# Editing a helical minibinder against a fructose phosphotransferase

The starting design was an 83-residue minibinder that rested mainly on its fourth helix. Its target was protein-N(pi)-phosphohistidine--D-fructose phosphotransferase from Enterobacteriaceae, possibly represented here by a single domain.

Target sequence: MESSLRIVAITNCPAGIAHTYMVAEALEQKARSLGHTIKVETQGSSGVENRLSSEEIAAADYVILATGRGLSGDDRARFAGKKVYEIAISQALKNIDQIFSELPTNSQLFAADSGVKPWQTGSAKR

Starting design: SEEEEIREFAIEVAARLVRELGFDVDEAEERLMELFREFGERLSRAEIREVVEEVIEYARRHRLNIEEFILLLRYMFRRKLNR

Backbone model:
Amino acid sequence: MESSLRIVAITNCPAGIAHTYMVAEALEQKARSLGHTIKVETQGSSGVENRLSSEEIAAADYVILATGRGLSGDDRARFAGKKVYEIAISQALKNIDQIFSELPTNSQLFAADSGVKPWQTGSAKR
Amino acid sequence: SEEEEIREFAIEVAARLVRELGFDVDEAEERLMELFREFGERLSRAEIREVVEEVIEYARRHRLNIEEFILLLRYMFRRKLNR
Repeated sequence: MESSLRIVAITNCPAGIAHTYMVAEALEQKARSLGHTIKVETQGSSGVENRLSSEEIAAADYVILATGRGLSGDDRARFAGKKVYEIAISQALKNIDQIFSELPTNSQLFAADSGVKPWQTGSAKR
Repeated sequence: SEEEEIREFAIEVAARLVRELGFDVDEAEERLMELFREFGERLSRAEIREVVEEVIEYARRHRLNIEEFILLLRYMFRRKLNR
């Protein structure tokens, strides 16, 4: 139990729905093999499934965002104050091991919600 | 008989995966047996076959390898249970 982490994640994909679901399953399998708990919200063609509650997010040690089309500002705001690891969904499946090994070092603390964040300066037209 | 029925079903489906997707027969049988044991008490054979058919069609169009196929299939089984 000493190294057991609570993790929440979102997966989405711009065109193919299968990467959304394949990555979700792969994240779950890897987290369990490491003795962690994880819940993965999928934002696929069927809509949102396994939506993360505010309580689940608050309890999480890390957030993984494996997205292909990004998240809305409202979705990103859900993770204010959390340590967030971001990866393009196209890279996630082949780098599952790396994601978990890098959680402590490559996660960024999301600022308290102000609506304007550093990641918005380069691409935030929408 | 339940284990025999699961094995016969896995062999049937694995033969399709070999024929239609080019998967290795031994690996396909092993992976499907594990899945069917896990889900066979919670999903009917008809429900399992329905999900398998959908995933095979997708896998053929998108040329999934066996690891991708099993990941997708497992996710879709869970979705079926949680509807």

All structures and outcomes described here came from computation, and none was measured experimentally.

On the binder's fourth helix, E68, L71, L72 and M76 covered a helical patch formed by target A18, Y21, M22, E25 and A26. Binder Y75 lay against target Y21, A24, E25 and T42, hydrogen bonding to T42 and E49. Binder R74 paired with target E25, R78 with E25 and E28, and R79 with E49, while R79 also hydrogen bonded to Y21 and S46. From the third helix, binder Y58 reached the backbone of target A18.

Each candidate was made from the best design so far, the incumbent, and compared with it. All edited positions belong to the binder.

## R to K at position 74, Y to A at 75, R to E at 78

This candidate ranked lower than the starting design and had no reliable pose. Alanine removed the ring that had lain against target Y21 and T42. Glutamate at 78 put a negative charge where arginine had paired with target E25 and E28, so repulsion may have added to the lost packing.

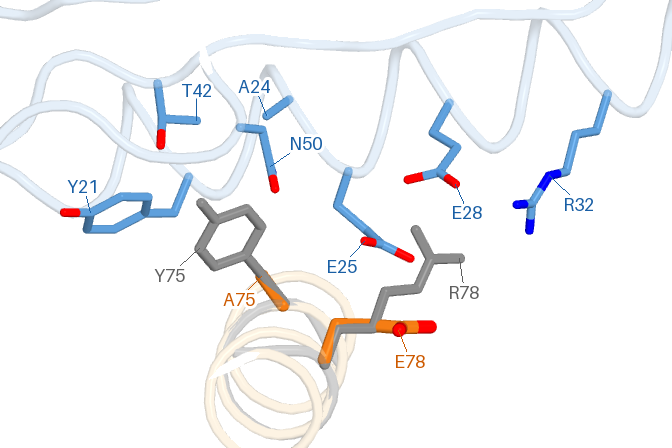
Y to A at 75 and R to E at 78, overlaid on the earlier pose near target Y21, E25 and E28, with old side chains gray, new ones orange and target residues blue. Dashes in these pictures mark polar contacts in a single prediction; the text counts only contacts that most of the models share.

## Y to M at position 58, E to K at 68, Y to R at 75

These edits were predicted to impair binding, and the binder could not be placed with confidence. They removed the tyrosine hydroxyls at 58 and 75 and reversed a charge beside target M22. Which change mattered most was unresolved.

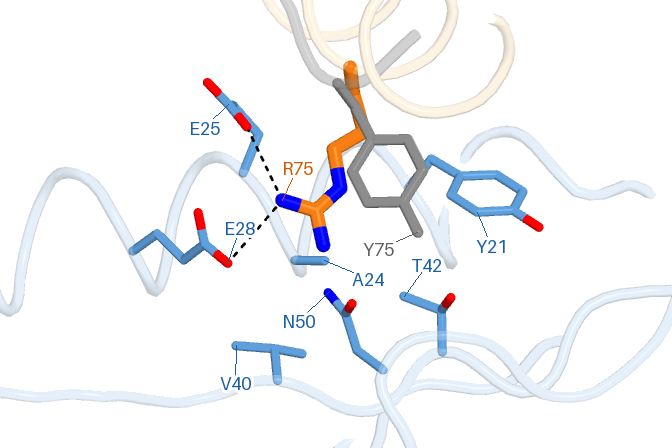
Y to R at 75, with target Y21, E25, E28 and T42.

## Y to V at position 58, L to K at 71, R to K at 74

Predicted affinity decreased, leaving no dependable pose. Binder L71 had packed against target M22, E25 and A26, and a charged amine plausibly suited that partly nonpolar surface poorly. Valine also lacked the reach and hydroxyl of binder Y58.

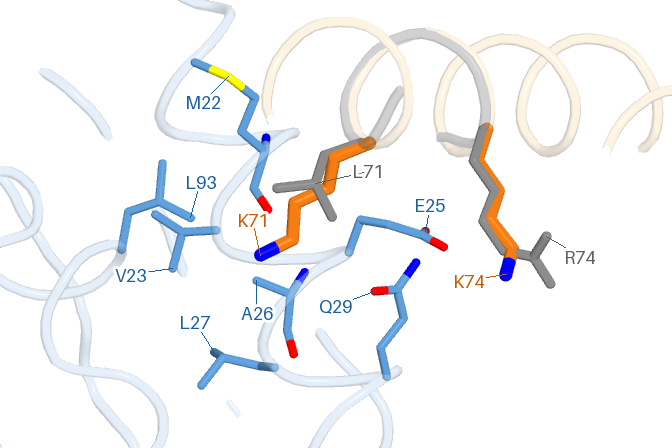
L to K at 71 and R to K at 74, overlaid on the earlier pose beside target M22, E25 and A26.

## E to Q at position 20, Y to H at 58, Y to Q at 75, R to K at 79

The combination was predicted to be deleterious, with an uncertain pose. Binder E20 had made no lasting target contact. Glutamine at 75 offered less packing surface than tyrosine, and lysine at 79 kept the charge facing target E49 but had fewer ways to hydrogen bond.

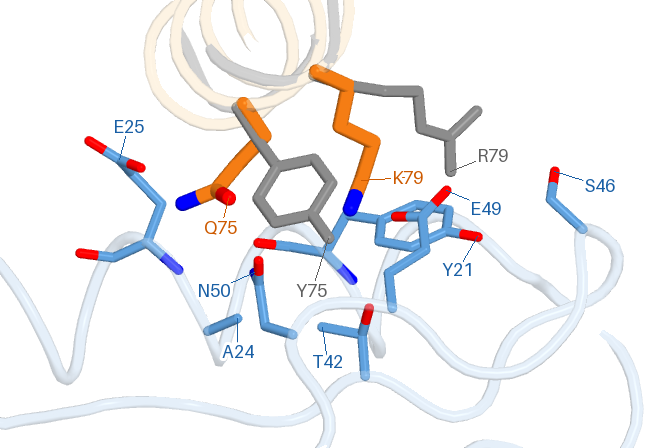
Y to Q at 75 and R to K at 79, overlaid on the earlier pose near target Y21, T42 and E49.

## Y to K at position 58, E to S at 68, R to T at 78, R to G at 79

The candidate ranked lower and gave no trustworthy placement. It discarded the arginines that had paired with target E25, E28 and E49, and shortened the side chain touching target M22. With so much altered, no single cause could be assigned.

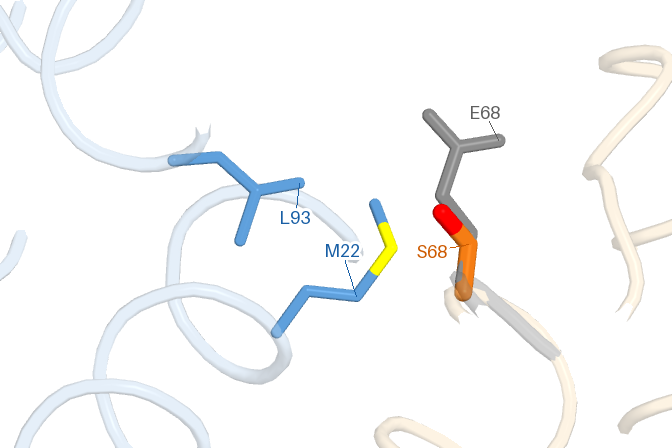
E to S at 68, overlaid on the earlier pose with target M22 and L93.

## E to I at position 68, R to G at 79

This pair was predicted to destabilize the complex, and the pose was unresolved. Isoleucine could in principle pack against target M22. Glycine, however, left no side chain for target Y21, S46 or E49, and its flexibility may have weakened the binder's fourth helix.

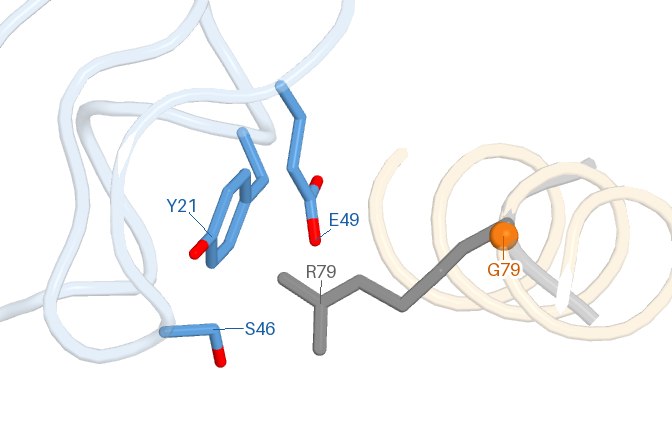
R to G at 79, overlaid on the earlier pose with target Y21, S46 and E49.

## R to E at position 19, Y to R at 75, R to K at 78, R to I at 79

These edits were predicted to be about neutral, so the starting design remained the incumbent. Binder R75 packed along target Y21, A24 and E25 and formed salt bridges to E25 and E28, but lost tyrosine's hydrogen bonds. Binder K78 kept the acidic partners of R78, while I79 exchanged polar contacts for packing on target Y21. Position 19 stayed off the interface. Gains and losses may have roughly cancelled.

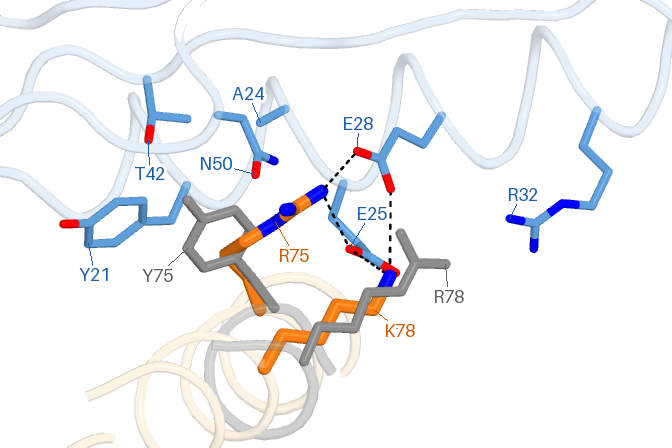
Y to R at 75 and R to K at 78, with target Y21, E25, E28 and R32.

## L to M at position 71, L to F at 72

Binding was predicted to weaken, and no convincing pose emerged. The leucines had covered target A18, Y21, M22 and A26. Both replacements were hydrophobic, which suggested that side-chain shape also mattered here.

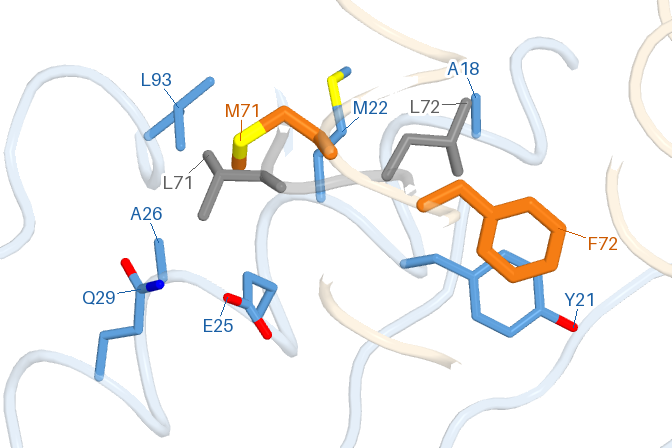
L to M at 71 and L to F at 72, with target A18, Y21, M22 and A26.

## L to M at position 71, R to G at 79

This candidate also ranked lower, without a reliable pose. It replaced the branched leucine over target M22 with a more flexible chain and removed the arginine that paired with target E49. Each edit had appeared in a lower-ranking candidate before, but neither had been isolated.

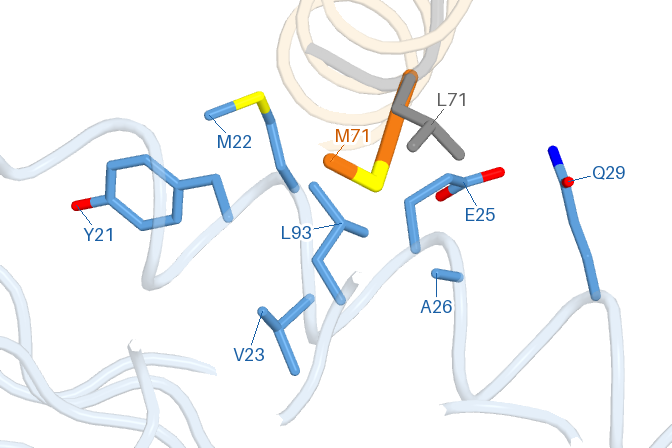
L to M at 71, overlaid on the earlier pose near target M22, E25 and A26.

## Y to W at position 75, R to K at 78

The pair was predicted to improve binding and became the incumbent. Binder W75 kept tyrosine's packing on target Y21, A24, E25 and T42 and extended it to E28, though the hydrogen bonds disappeared. Binder K78 retained salt bridges to target E25 and E28 without arginine's close approach to the like-charged target R32. Broader packing, reduced repulsion or both could explain the gain.

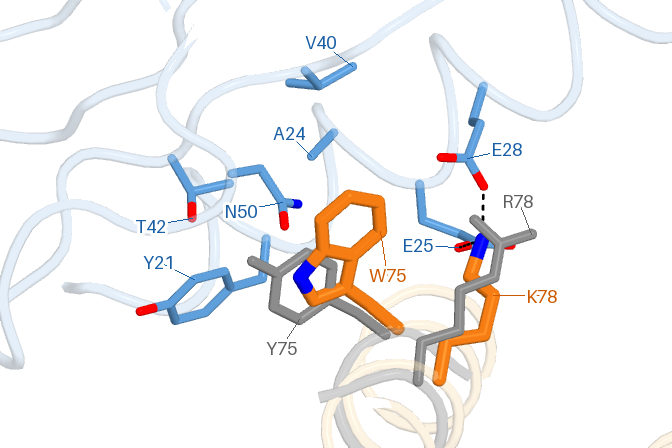
Y to W at 75 and R to K at 78, with target Y21, E25, E28 and T42.

## Y to F at position 58, W to Y at 75, R to Y at 79

Predicted affinity decreased sharply, and the pose became unreliable. Phenylalanine could not make the hydrogen bond from binder Y58 to target A18. Position 75 returned to a smaller ring, and position 79 traded its salt bridge with target E49 for aromatic bulk that may have fitted poorly.

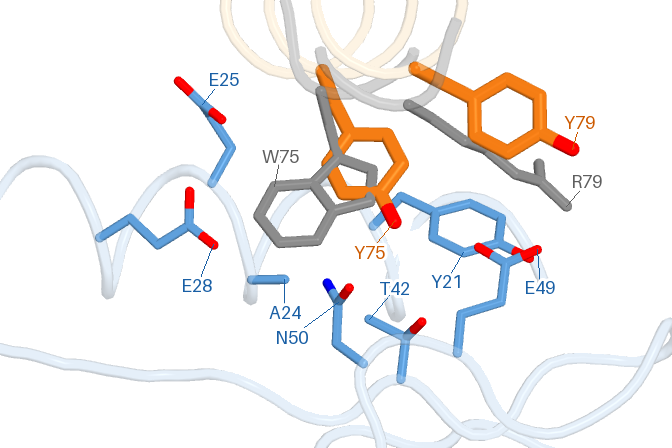
W to Y at 75 and R to Y at 79, with target Y21, E28 and E49.

## Y to F at position 58, K to A at 78

The candidate ranked far lower and could not be placed confidently. It lost both the hydroxyl directed at target A18 and the charge paired with target E25 and E28. Leaving those acids without their lysine partner was a plausible cost, though the edits were not separated.

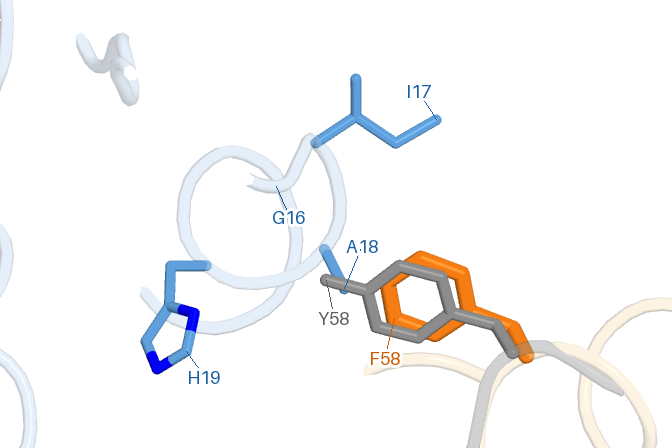
Y to F at 58, overlaid on the earlier pose beside target I17, A18 and H19.

## E to I at position 2, V to E at 25, V to A at 55, R to V at 79

This set was predicted to be strongly beneficial, and all its edits were carried forward. Binder V79 packed on target Y21 and E49, giving up arginine's salt bridge to E49 and hydrogen bond to S46. Binder H62 also gained contact with target A18.

A compact nonpolar side chain may suit the surface beside target Y21. Valine could not take sole credit, however, because binder positions 2, 25 and 55, though without persistent target contacts, might have shifted the helices.

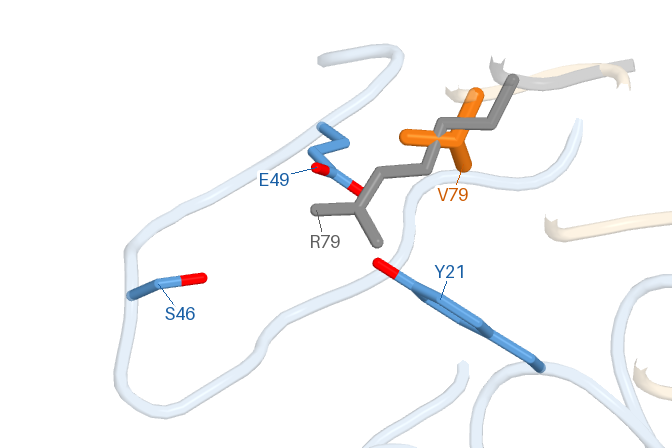
R to V at 79, with target Y21, S46 and E49.

## L to F at position 64, L to I at 72

These edits were predicted to impair binding severely. In a binder loop, F64 extended leucine's contact with target M22 to A18 and H19. However, binder I72 touched target A18 instead of Y21, and binder H62 lost its contact with A18. The added ring apparently did not make up for the disturbed packing.

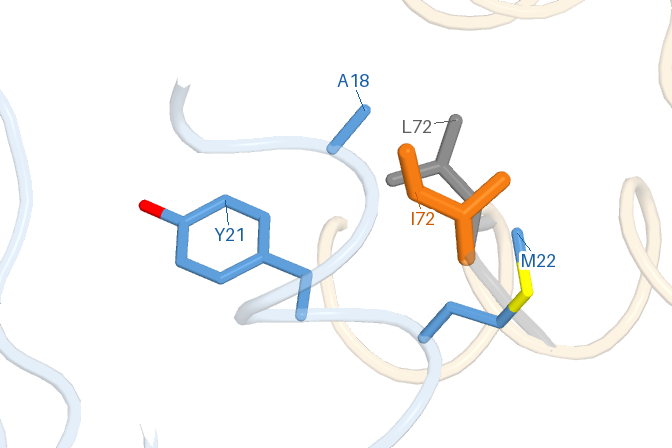
L to I at 72, with target A18, Y21 and M22.

## Y to H at position 58, H to N at 62, W to R at 75, R to Q at 83

The candidate ranked lower than the incumbent. Binder R75 again formed salt bridges with target E25 and E28, but missed V40 and T42, which the incumbent's tryptophan covered. Binder H58 kept target I17 but lost A18, N62 only grazed A18 and H19, and Q83 gave up a salt bridge to target E49. The new charge pairs seemingly did not offset these losses.

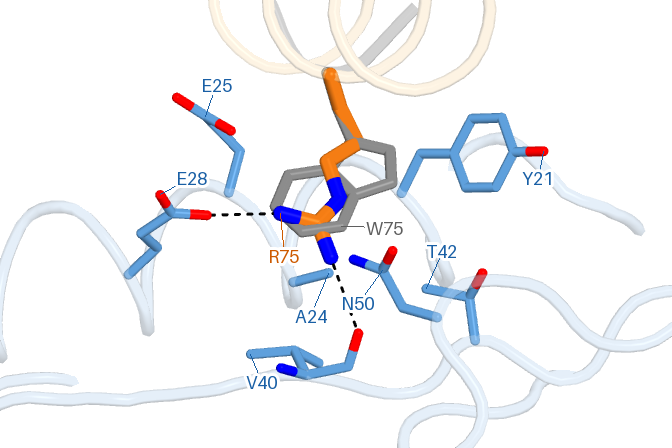
W to R at 75, with target E25, E28, V40 and T42.

## Y to W at position 58, L to V at 71, R to Q at 74, K to R at 78

The complex was predicted to be greatly destabilized, with no dependable pose. Tryptophan added bulk beside target I17 and A18, valine shortened the reach toward M22 and A26, and glutamine removed a charge paired with E25. Any of these could have contributed, as could the return to arginine at 78.

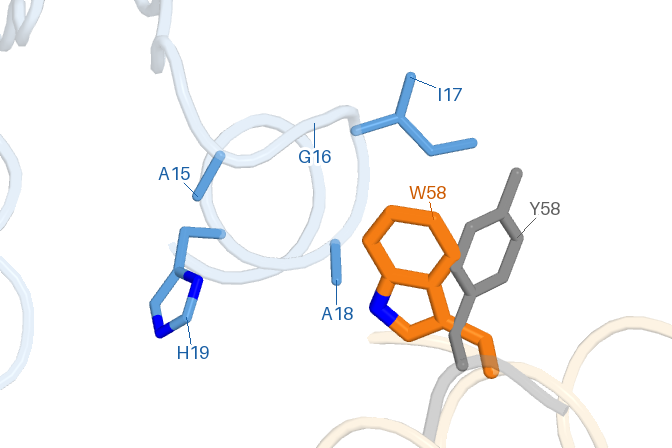
Y to W at 58, overlaid on the earlier pose near target A15, I17 and A18.

## V to A at position 18, A to D at 46, Y to Q at 58

Predicted affinity increased, making this candidate the incumbent. Binder Q58 still packed on target I17 but no longer touched target A18, and binder positions 18 and 46 stayed away from the interface. The contacts did not explain the gain, although the result showed that a ring at 58 was dispensable in this background.

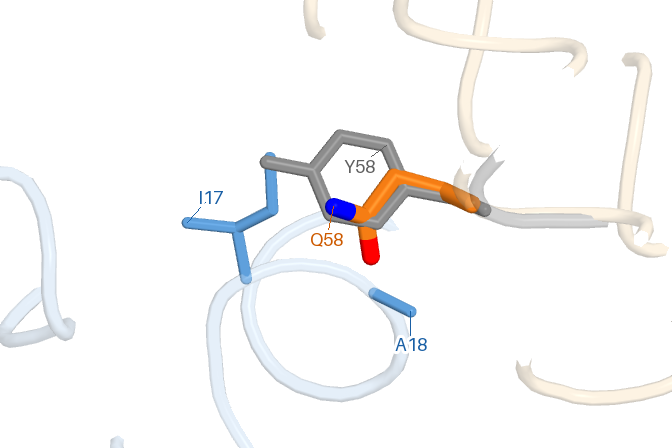
Y to Q at 58, with target I17 and A18.

## H to F at position 62, E to K at 68, W to F at 75, K to P at 78

This candidate ranked much lower, and its placement was uncertain. Proline removed the charge facing target E25 and E28 and probably distorted the binder's fourth helix. The ring at 75 also shrank, while the residues touching target A18 and M22 changed character.

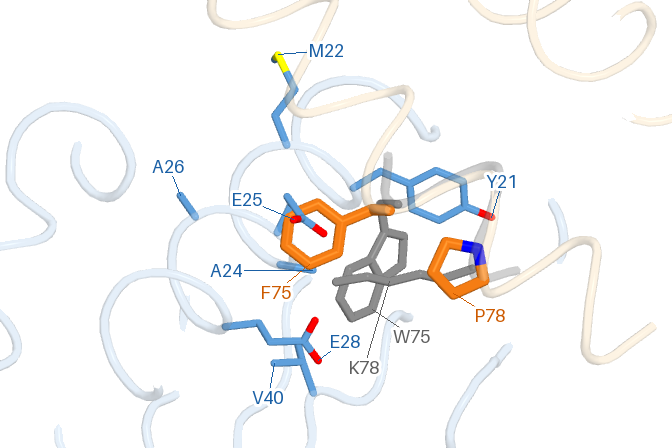
W to F at 75 and K to P at 78, overlaid on the earlier pose near target Y21, E25 and E28.

## L to Y at position 71, L to D at 72

The pair was predicted to be highly deleterious and yielded no reliable pose. Tyrosine may have crowded target M22 and A26, while aspartate placed a short, charged side chain where leucine had packed against target Y21.

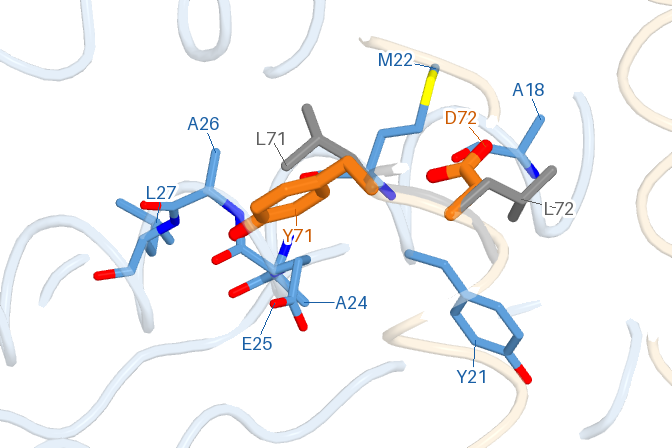
L to Y at 71 and L to D at 72, overlaid on the earlier pose beside target Y21, M22 and A26.

## The final design and what the predictions favored

The best design was the candidate that introduced Q58. It ranked far higher than the start and had a confidently predicted interface. It carried W75, K78, V79 and Q58 at the contact surface, with I2, A18, E25, D46 and A55 elsewhere in the binder.

Final design: SIEEEIREFAIEVAARLARELGFDEDEAEERLMELFREFGERLSRDEIREVVEEAIEQARRHRLNIEEFILLLRWMFKVKLNR

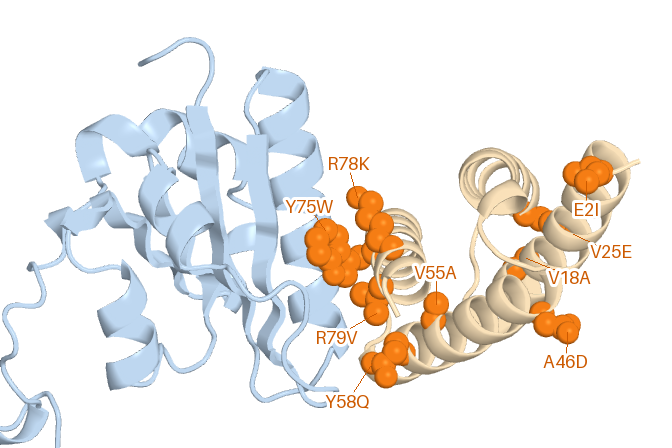
The whole final complex, with the target pale blue, the binder pale orange and side chains that differ from the start as orange spheres.

Because edits always came in groups, preferences at individual positions remained inferences. The predictions favored a helix laid across target Y21, M22 and E25, with leucines at binder positions 71 and 72, supported by L64, E68 and M76. Every candidate that changed one of these leucines, or E68, ranked lower. At 75 they favored tryptophan, whose broad ring reached from target Y21 to V40 and T42, and at 79 a compact nonpolar residue such as valine.

Target E25 and E28 were best served by positive partners, R74 and K78, the latter keeping clear of target R32. Near target I17 and A18, the favored pair was binder Q58 and H62. The predictions argued against glycine or proline in the contact helix, charge or extra bulk at 71 and 72, small side chains at 75, and loss of the positive charge at 78.